# Fitting a nanobody to an acidic patch on an acyl carrier protein

An acidic protein surface poses an awkward chemical problem. Its carboxylates are comfortable in water, and a binder that covers them must repay the lost hydration while also fitting the nonpolar groups between them. The target here, an acyl carrier protein from an Actinomycetota bacterium, presented such a site across its helices and loops.

Target sequence: MTTSDVHELVRSAIADIAPDVDPSDVDADLHDDLGLDSMDLLNLTAVVVQRSGVEIPERDLAALRTLRHLEAYLDVRLR

Starting nanobody: EVQLVESGGGLVQAGGSLRLSCVASGIALNLGRTAWYRQPPGNERDWVATIKNEKTKYADSVKGRFTVSRDNAKNTLYLQMNSLEPEDTATYYCWDGGASIWGQGTLVTVSS

All structures and outcomes were computed rather than measured, with each effect judged by comparing predicted interfaces. Numbering runs sequentially along each chain, without an antibody scheme.

At the start, the binder's Tyr37, Trp47 and Trp95 gathered around Pro19 in a target loop. Its Arg33, Lys52 and Lys57 paired with target aspartates, and its Gly97 backbone hydrogen-bonded to target Asn43. Each mutant was made from the running best, and its swaps were kept only if predicted binding improved.

## Threonine 34 to leucine, serine 100 to leucine

Per the model, binding after these swaps fell far below that of the starting design. Neither original residue had steadily touched the target, yet the mutant could not be placed reliably. The contacts did not explain the loss.

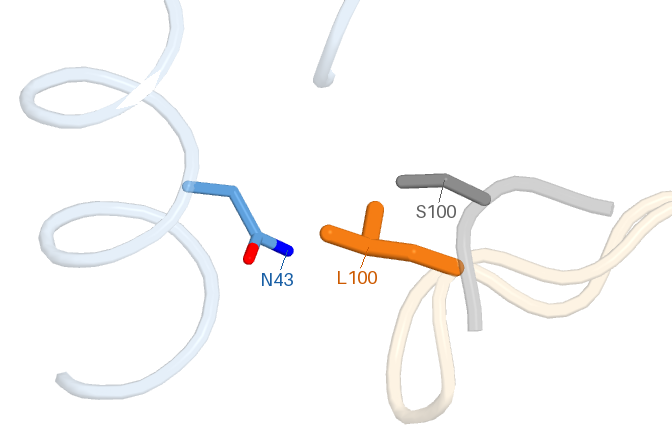
Serine 100 to leucine near target Asn43, with the old side chain gray, the new one orange and the target blue. These views use one predicted model apiece and draw its polar contacts as dashes; the text goes by what most predictions agree on, which may be fewer bonds.

## Lysine 57 to arginine, tryptophan 95 to phenylalanine

This pair gave a far looser predicted binder than the running best. Lys57 had formed a salt bridge and hydrogen bond with target Asp20, while Trp95 had rested against target Ile17 and Pro19. No dependable binding geometry remained, suggesting that preserving charge and aromaticity was not enough.

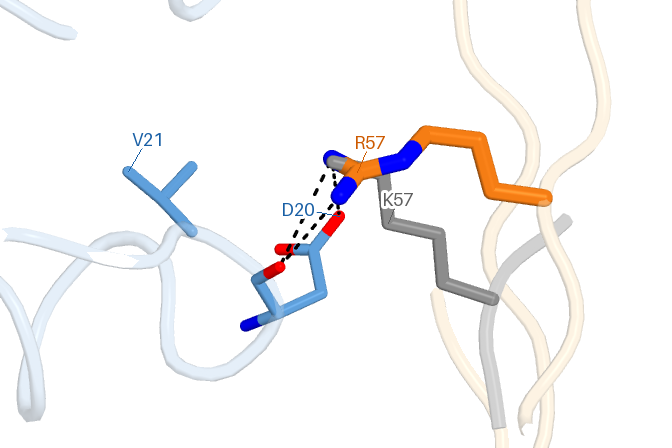
Lysine 57 to arginine beside target Asp20 and Val21.

## Asparagine 53 to glycine, serine 100 to asparagine

These swaps merited a look because they improved predicted binding. Neither position held a steady target contact before or after, so the contacts offered no explanation, although glycine may have eased the backbone of the binder's CDR2 loop. Both swaps entered the running best.

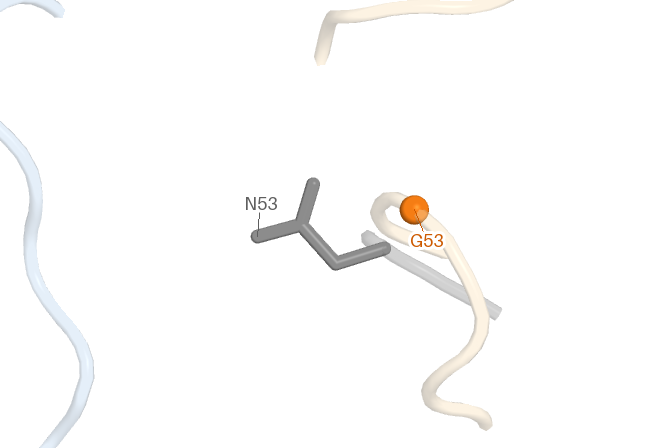
Asparagine 53 to glycine, with no target residue close enough to draw.

## Leucine 31 to isoleucine, glycine 98 to tyrosine

Modelled binding after these swaps moved neither up nor down appreciably. Gly98 had only grazed target Asn43, whereas Tyr98 and Ile31 both lay against target Met39. Methionine suits such nonpolar neighbours, but the added packing brought no clear gain, and the pair was not kept.

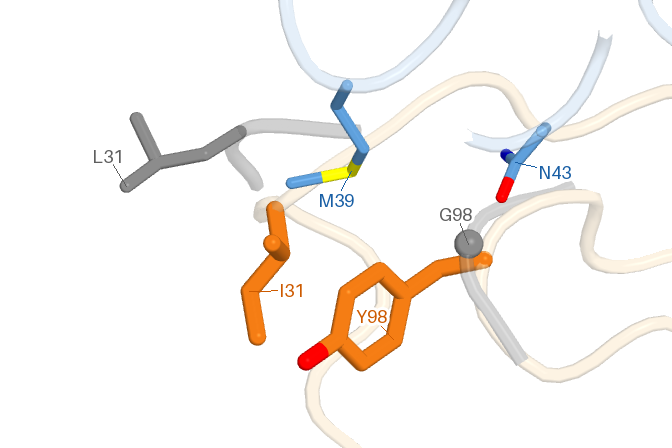
Glycine 98 to tyrosine and leucine 31 to isoleucine, with target Met39 and Asn43.

## Tryptophan 95 to phenylalanine, glycine 97 to threonine

The resulting mutant was predicted to bind far more loosely than the running best, and it had no convincing placement. The smaller ring may have covered target Ile17 and Pro19 less well, or threonine's branched side chain may have disturbed the backbone hydrogen bond to target Asn43.

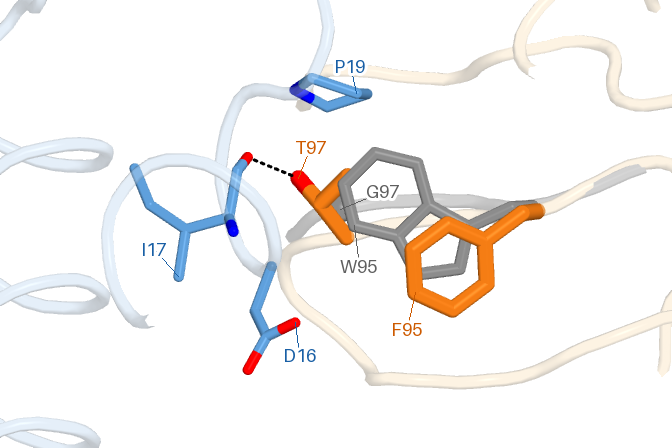
Glycine 97 to threonine and tryptophan 95 to phenylalanine, with target Asp16, Ile17 and Pro19.

## Threonine 56 to leucine, glycine 98 to tyrosine, alanine 99 to proline

This trio was of interest because it left predicted binding about level. Tyr98 again leaned on target Met39, while Leu56 and Pro99, like their predecessors, made no lasting contact. The running best stayed unchanged.

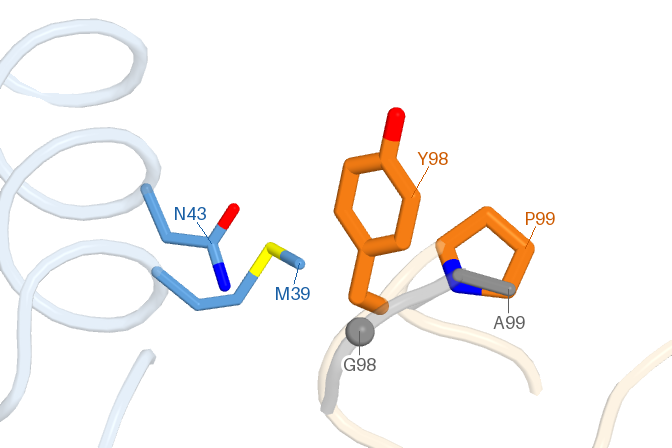
Glycine 98 to tyrosine and alanine 99 to proline, with target Met39 and Asn43.

## Arginine 33 to tyrosine, tryptophan 95 to glycine, glycine 98 to asparagine

Per the model, binding after these swaps dropped steeply, leaving no trustworthy complex. Arg33 had bridged target Asp20 and Asp40, and Trp95 had covered target Ile17 and Pro19. Losing the charge, the large ring or both probably mattered more than changing the lightly engaged Gly98.

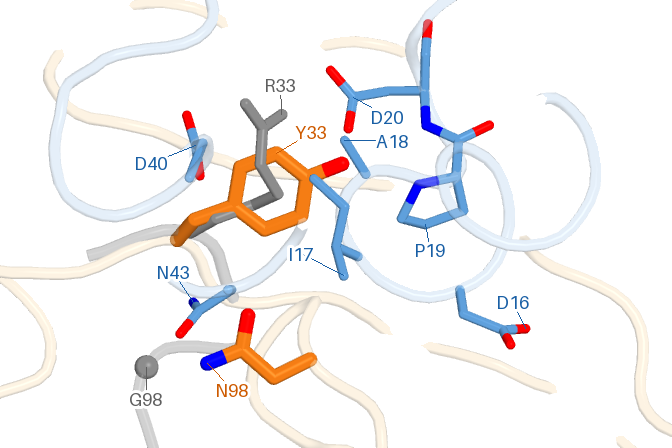
Arginine 33 to tyrosine and glycine 98 to asparagine, overlaid on the earlier pose near target Asp20, Asp40 and Asn43.

## Asparagine 30 to serine, leucine 31 to isoleucine, glycine 98 to tyrosine

This combination gave a tighter predicted binder than the running best. Where Gly98 had brushed target Asn43, Tyr98 met target Met39 and hydrogen-bonded to target Asp37. Neither Ser30 nor Ile31 made a steady contact. Only Ser30 distinguished this mutant from the earlier Ile31 and Tyr98 pair, so it apparently helped indirectly, perhaps by altering how the loops settled. All three swaps were carried forward.

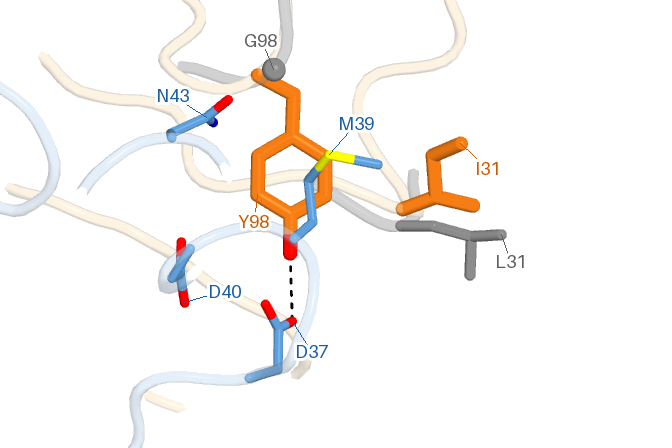
Glycine 98 to tyrosine and leucine 31 to isoleucine, with target Asp37, Met39, Asp40 and Asn43.

## Threonine 34 to leucine, tyrosine 98 to histidine

These swaps deserved attention because they strengthened predicted binding. His98 retained tyrosine's contacts with target Asp37 and Met39, added a hydrogen bond to target Asp40, and bonded through its backbone to target Asn43. Its compact ring, with two nitrogens, plausibly fitted the aspartates better. Meanwhile, binder Lys52 lost its links to target Gly35 and Asp40.

Leu34 made no steady contact, though an indirect contribution remained possible. Its acceptance here hinted that Leu100, or the different background, had hurt the first mutant. Both swaps joined the running best.

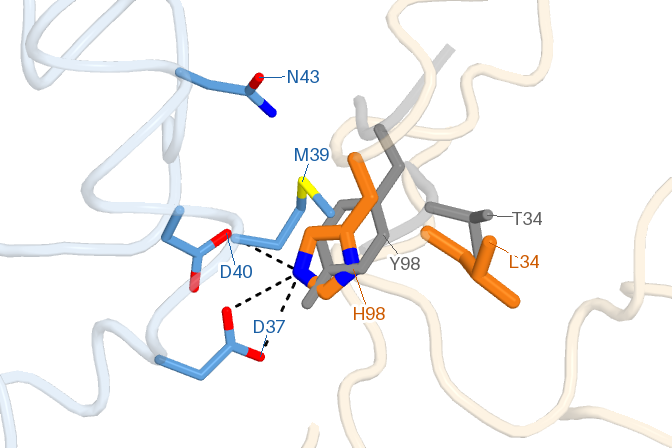
Tyrosine 98 to histidine and threonine 34 to leucine, with target Asp37, Met39, Asp40 and Asn43.

## Lysine 57 to arginine, glycine 97 to tyrosine

Computed binding after these swaps moved sharply downward, and the binder's position became uncertain. Lys57 had touched target Asp20 and hydrogen-bonded to its backbone. Arginine's broader tip may have fitted poorly there, or tyrosine may have crowded the spot where Gly97 approached target Asn43.

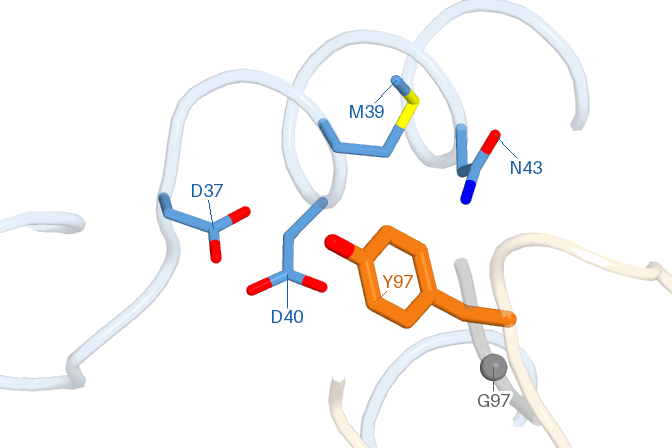
Glycine 97 to tyrosine, overlaid on the earlier pose near target Asp37, Met39, Asp40 and Asn43.

## Arginine 33 to glutamate, glycine 97 to asparagine

This mutant was a far looser predicted binder, with no reliable orientation. By now Arg33 reached the backbone of target Gly35 as well as target Asp20 and Asp40, whose carboxylates would probably repel glutamate. Asn97 may also have upset the backbone bond to target Asn43.

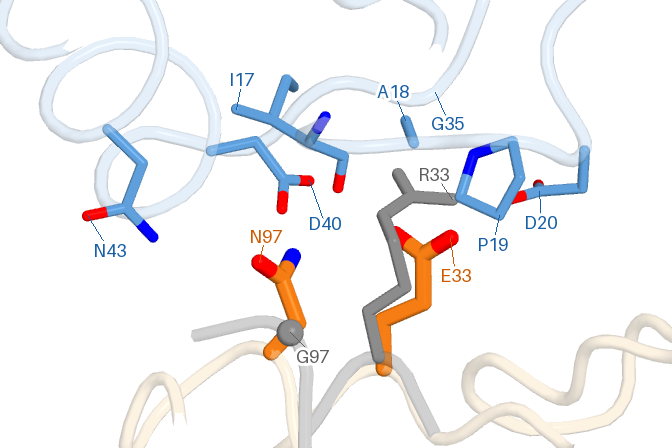
Arginine 33 to glutamate and glycine 97 to asparagine, overlaid on the earlier pose near target Asp20, Asp40 and Asn43.

## Threonine 50 to asparagine, glycine 97 to threonine

This pair was worth a look because it greatly impaired predicted binding. Thr50 had sat against target Asp20, and Gly97 had bonded to target Asn43. No credible complex emerged. Thr97 had also appeared in an earlier large loss, which made it a suspect without clearing Asn50.

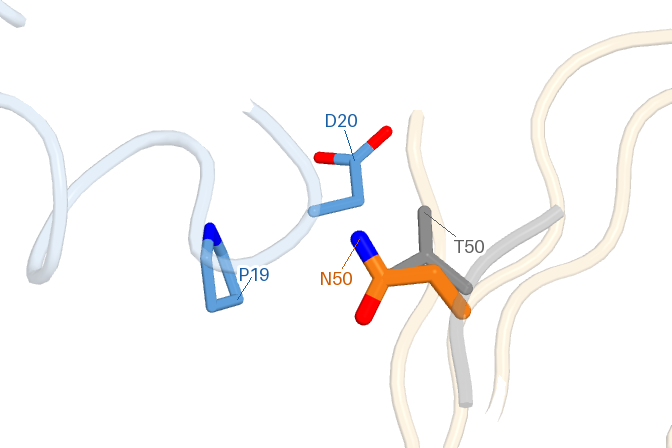
Threonine 50 to asparagine beside target Pro19 and Asp20.

## Threonine 50 to valine, glycine 97 to leucine

Per the model, binding after these swaps sank far below the running best, with no settled placement. Valine kept threonine's shape but removed a hydroxyl beside target Asp20, while leucine added bulk near target Asn43. Either could have been costly on this polar surface.

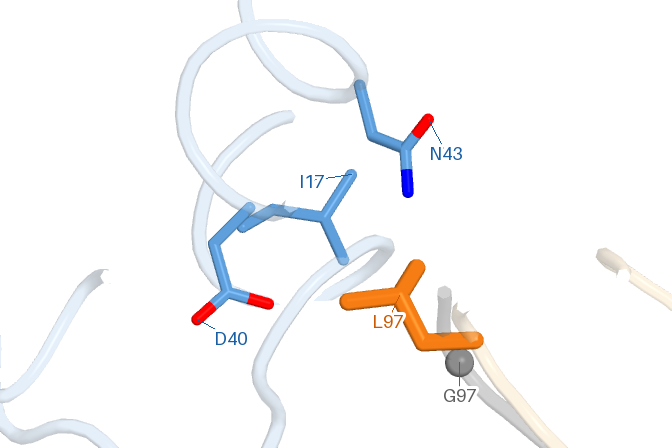
Glycine 97 to leucine, overlaid on the earlier pose near target Ile17, Asp40 and Asn43.

## Arginine 33 to glutamate, glycine 97 to aspartate

These acidic swaps produced a much weaker predicted binder that could not be positioned with confidence. They removed Arg33's salt bridges to target Asp20 and Asp40 and replaced the glycine facing target Asn43. Repulsion from an already negative surface was a likely contributor.

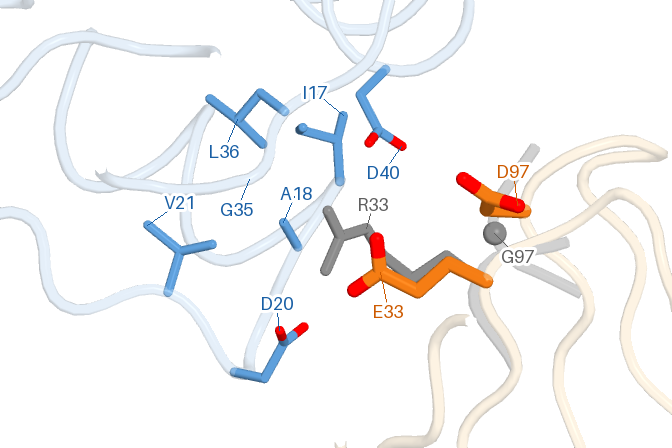
Arginine 33 to glutamate and glycine 97 to aspartate, overlaid on the earlier pose near target Asp20 and Asp40.

## Arginine 33 to lysine, tryptophan 95 to phenylalanine, histidine 98 to tyrosine

This trio merited attention because it severely weakened predicted binding, leaving no dependable complex. Lysine kept the charge but lacked the forked group with which arginine could span target Asp20 and Asp40. Phenylalanine offered target Pro19 less surface, and tyrosine probably gave up histidine's extra hydrogen bonds. Their shares of the loss could not be separated.

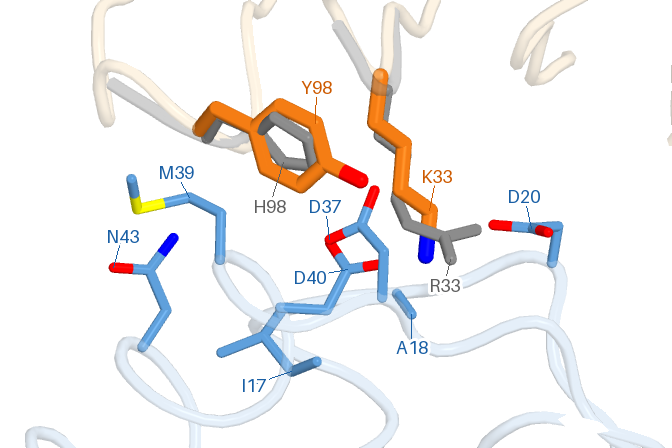
Arginine 33 to lysine and histidine 98 to tyrosine, overlaid on the earlier pose near target Asp20, Asp37 and Asp40.

## Alanine 99 to serine, asparagine 100 to arginine

Modelled binding after these swaps fell a long way. Neither position had steadily engaged the target, but Arg100 now pressed against target Asn43. Binder His98 lost its hydrogen bonds to target Asp37, Asp40 and Asn43, although binder Lys52 regained target Gly35 and Asp40. Disturbing the binder's CDR3 loop apparently outweighed any benefit from extra positive charge.

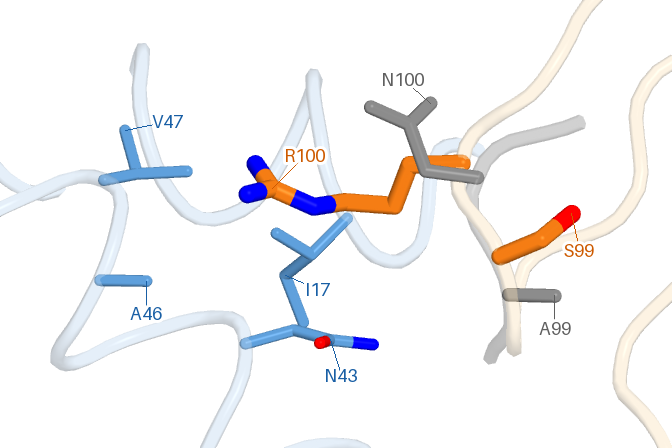
Asparagine 100 to arginine and alanine 99 to serine, with target Ile17, Asn43, Ala46 and Val47.

## Threonine 56 to leucine, histidine 98 to aspartate

The resulting mutant was expected to bind far more loosely than the running best. Asp98 lost histidine's contacts and put a negative charge beside target Asp40. Binder Lys52 recovered its salt bridge to that aspartate, but Arg33 lost its bond to target Gly35, as did Gly97 to target Asn43. Position 56 still made no steady contact, so repulsion at 98 was the likelier cause.

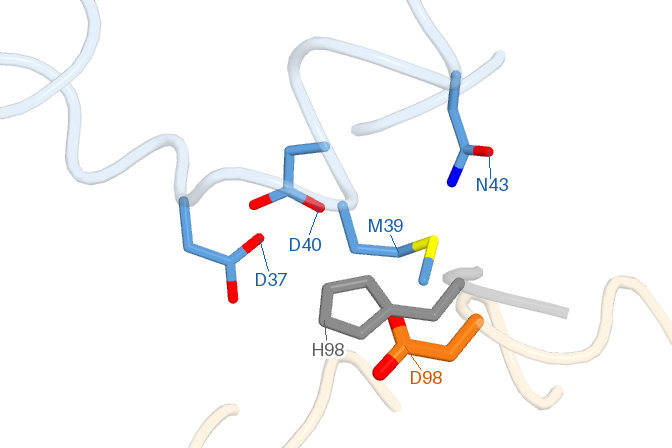
Histidine 98 to aspartate among target Asp37, Met39, Asp40 and Asn43.

## Arginine 33 to lysine, histidine 98 to glycine

These swaps were of interest because they sharply reduced predicted binding, with no convincing arrangement remaining. Both original side chains had engaged target Asp40. Glycine could not replace histidine's ring, and lysine probably reproduced only part of arginine's network.

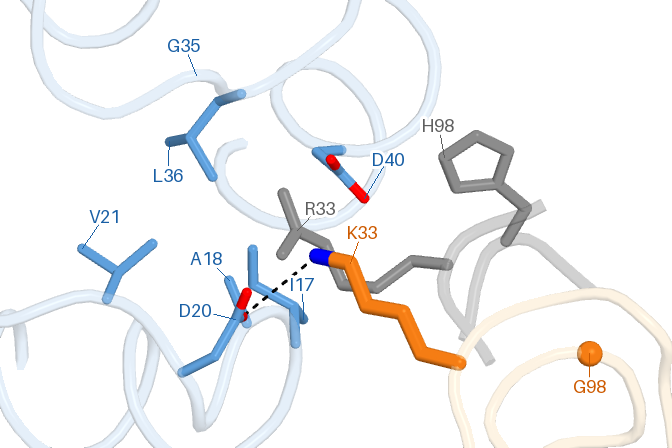
Arginine 33 to lysine and histidine 98 to glycine, with target Asp20, Gly35 and Asp40.

## Arginine 33 to proline, lysine 52 to tyrosine

Per the model, binding after these swaps declined steeply, and no reliable placement was found. They removed the charges that had paired with target Asp20, Asp40 and Asp37, which plausibly explained the loss. Proline may also have distorted the binder's backbone.

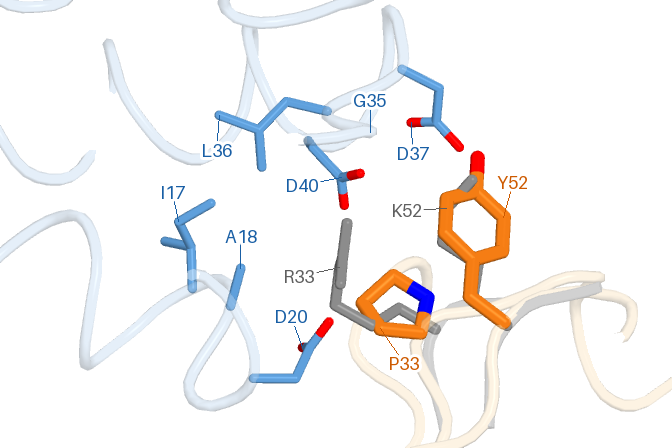
Arginine 33 to proline and lysine 52 to tyrosine, overlaid on the earlier pose near target Asp20, Asp37 and Asp40.

## The overall best design

The best design was the mutant that introduced threonine 34 to leucine and tyrosine 98 to histidine. It also carried asparagine 30 to serine, leucine 31 to isoleucine, asparagine 53 to glycine and serine 100 to asparagine. Its predicted binding was far better than the start's, although the modelled interface was only moderately certain.

Final sequence: EVQLVESGGGLVQAGGSLRLSCVASGIALSIGRLAWYRQPPGNERDWVATIKGEKTKYADSVKGRFTVSRDNAKNTLYLQMNSLEPEDTATYYCWDGHANIWGQGTLVTVSS

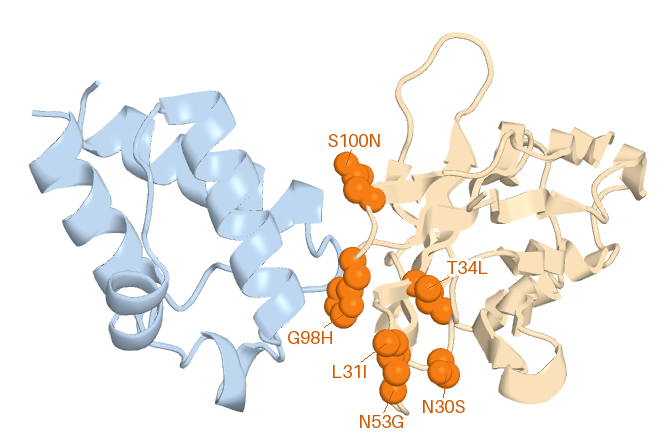
The whole final complex, with the target pale blue, the binder pale orange and side chains differing from the start as orange spheres.

## What this target wants from a binder

The predictions favored well-placed positive charges and hydrogen-bond donors facing the target's aspartates. Binder Arg33 spanned target Asp20 and Asp40, Lys52 paired with target Asp37, and Lys57 and Thr50 met target Asp20. At binder position 98, they favored a ring able to hydrogen-bond while lying against target Met39, with histidine appearing best.

They also favored the binder's aromatic Tyr37, Trp47 and Trp95 around target Pro19, and glycine at 97, whose backbone reached target Asn43. Tyr37 and Trp47 were never varied, so their case rested on contacts alone.

Every mutant that replaced binder Arg33, Thr50, Lys52, Lys57, Trp95 or Gly97 was predicted to bind far worse, even with conservative swaps, though none of these positions was changed alone. The predictions therefore argued for keeping them, and for avoiding acidic residues opposite the aspartates, any side chain at 97, and nearby bulk that might disrupt His98's hydrogen bonds.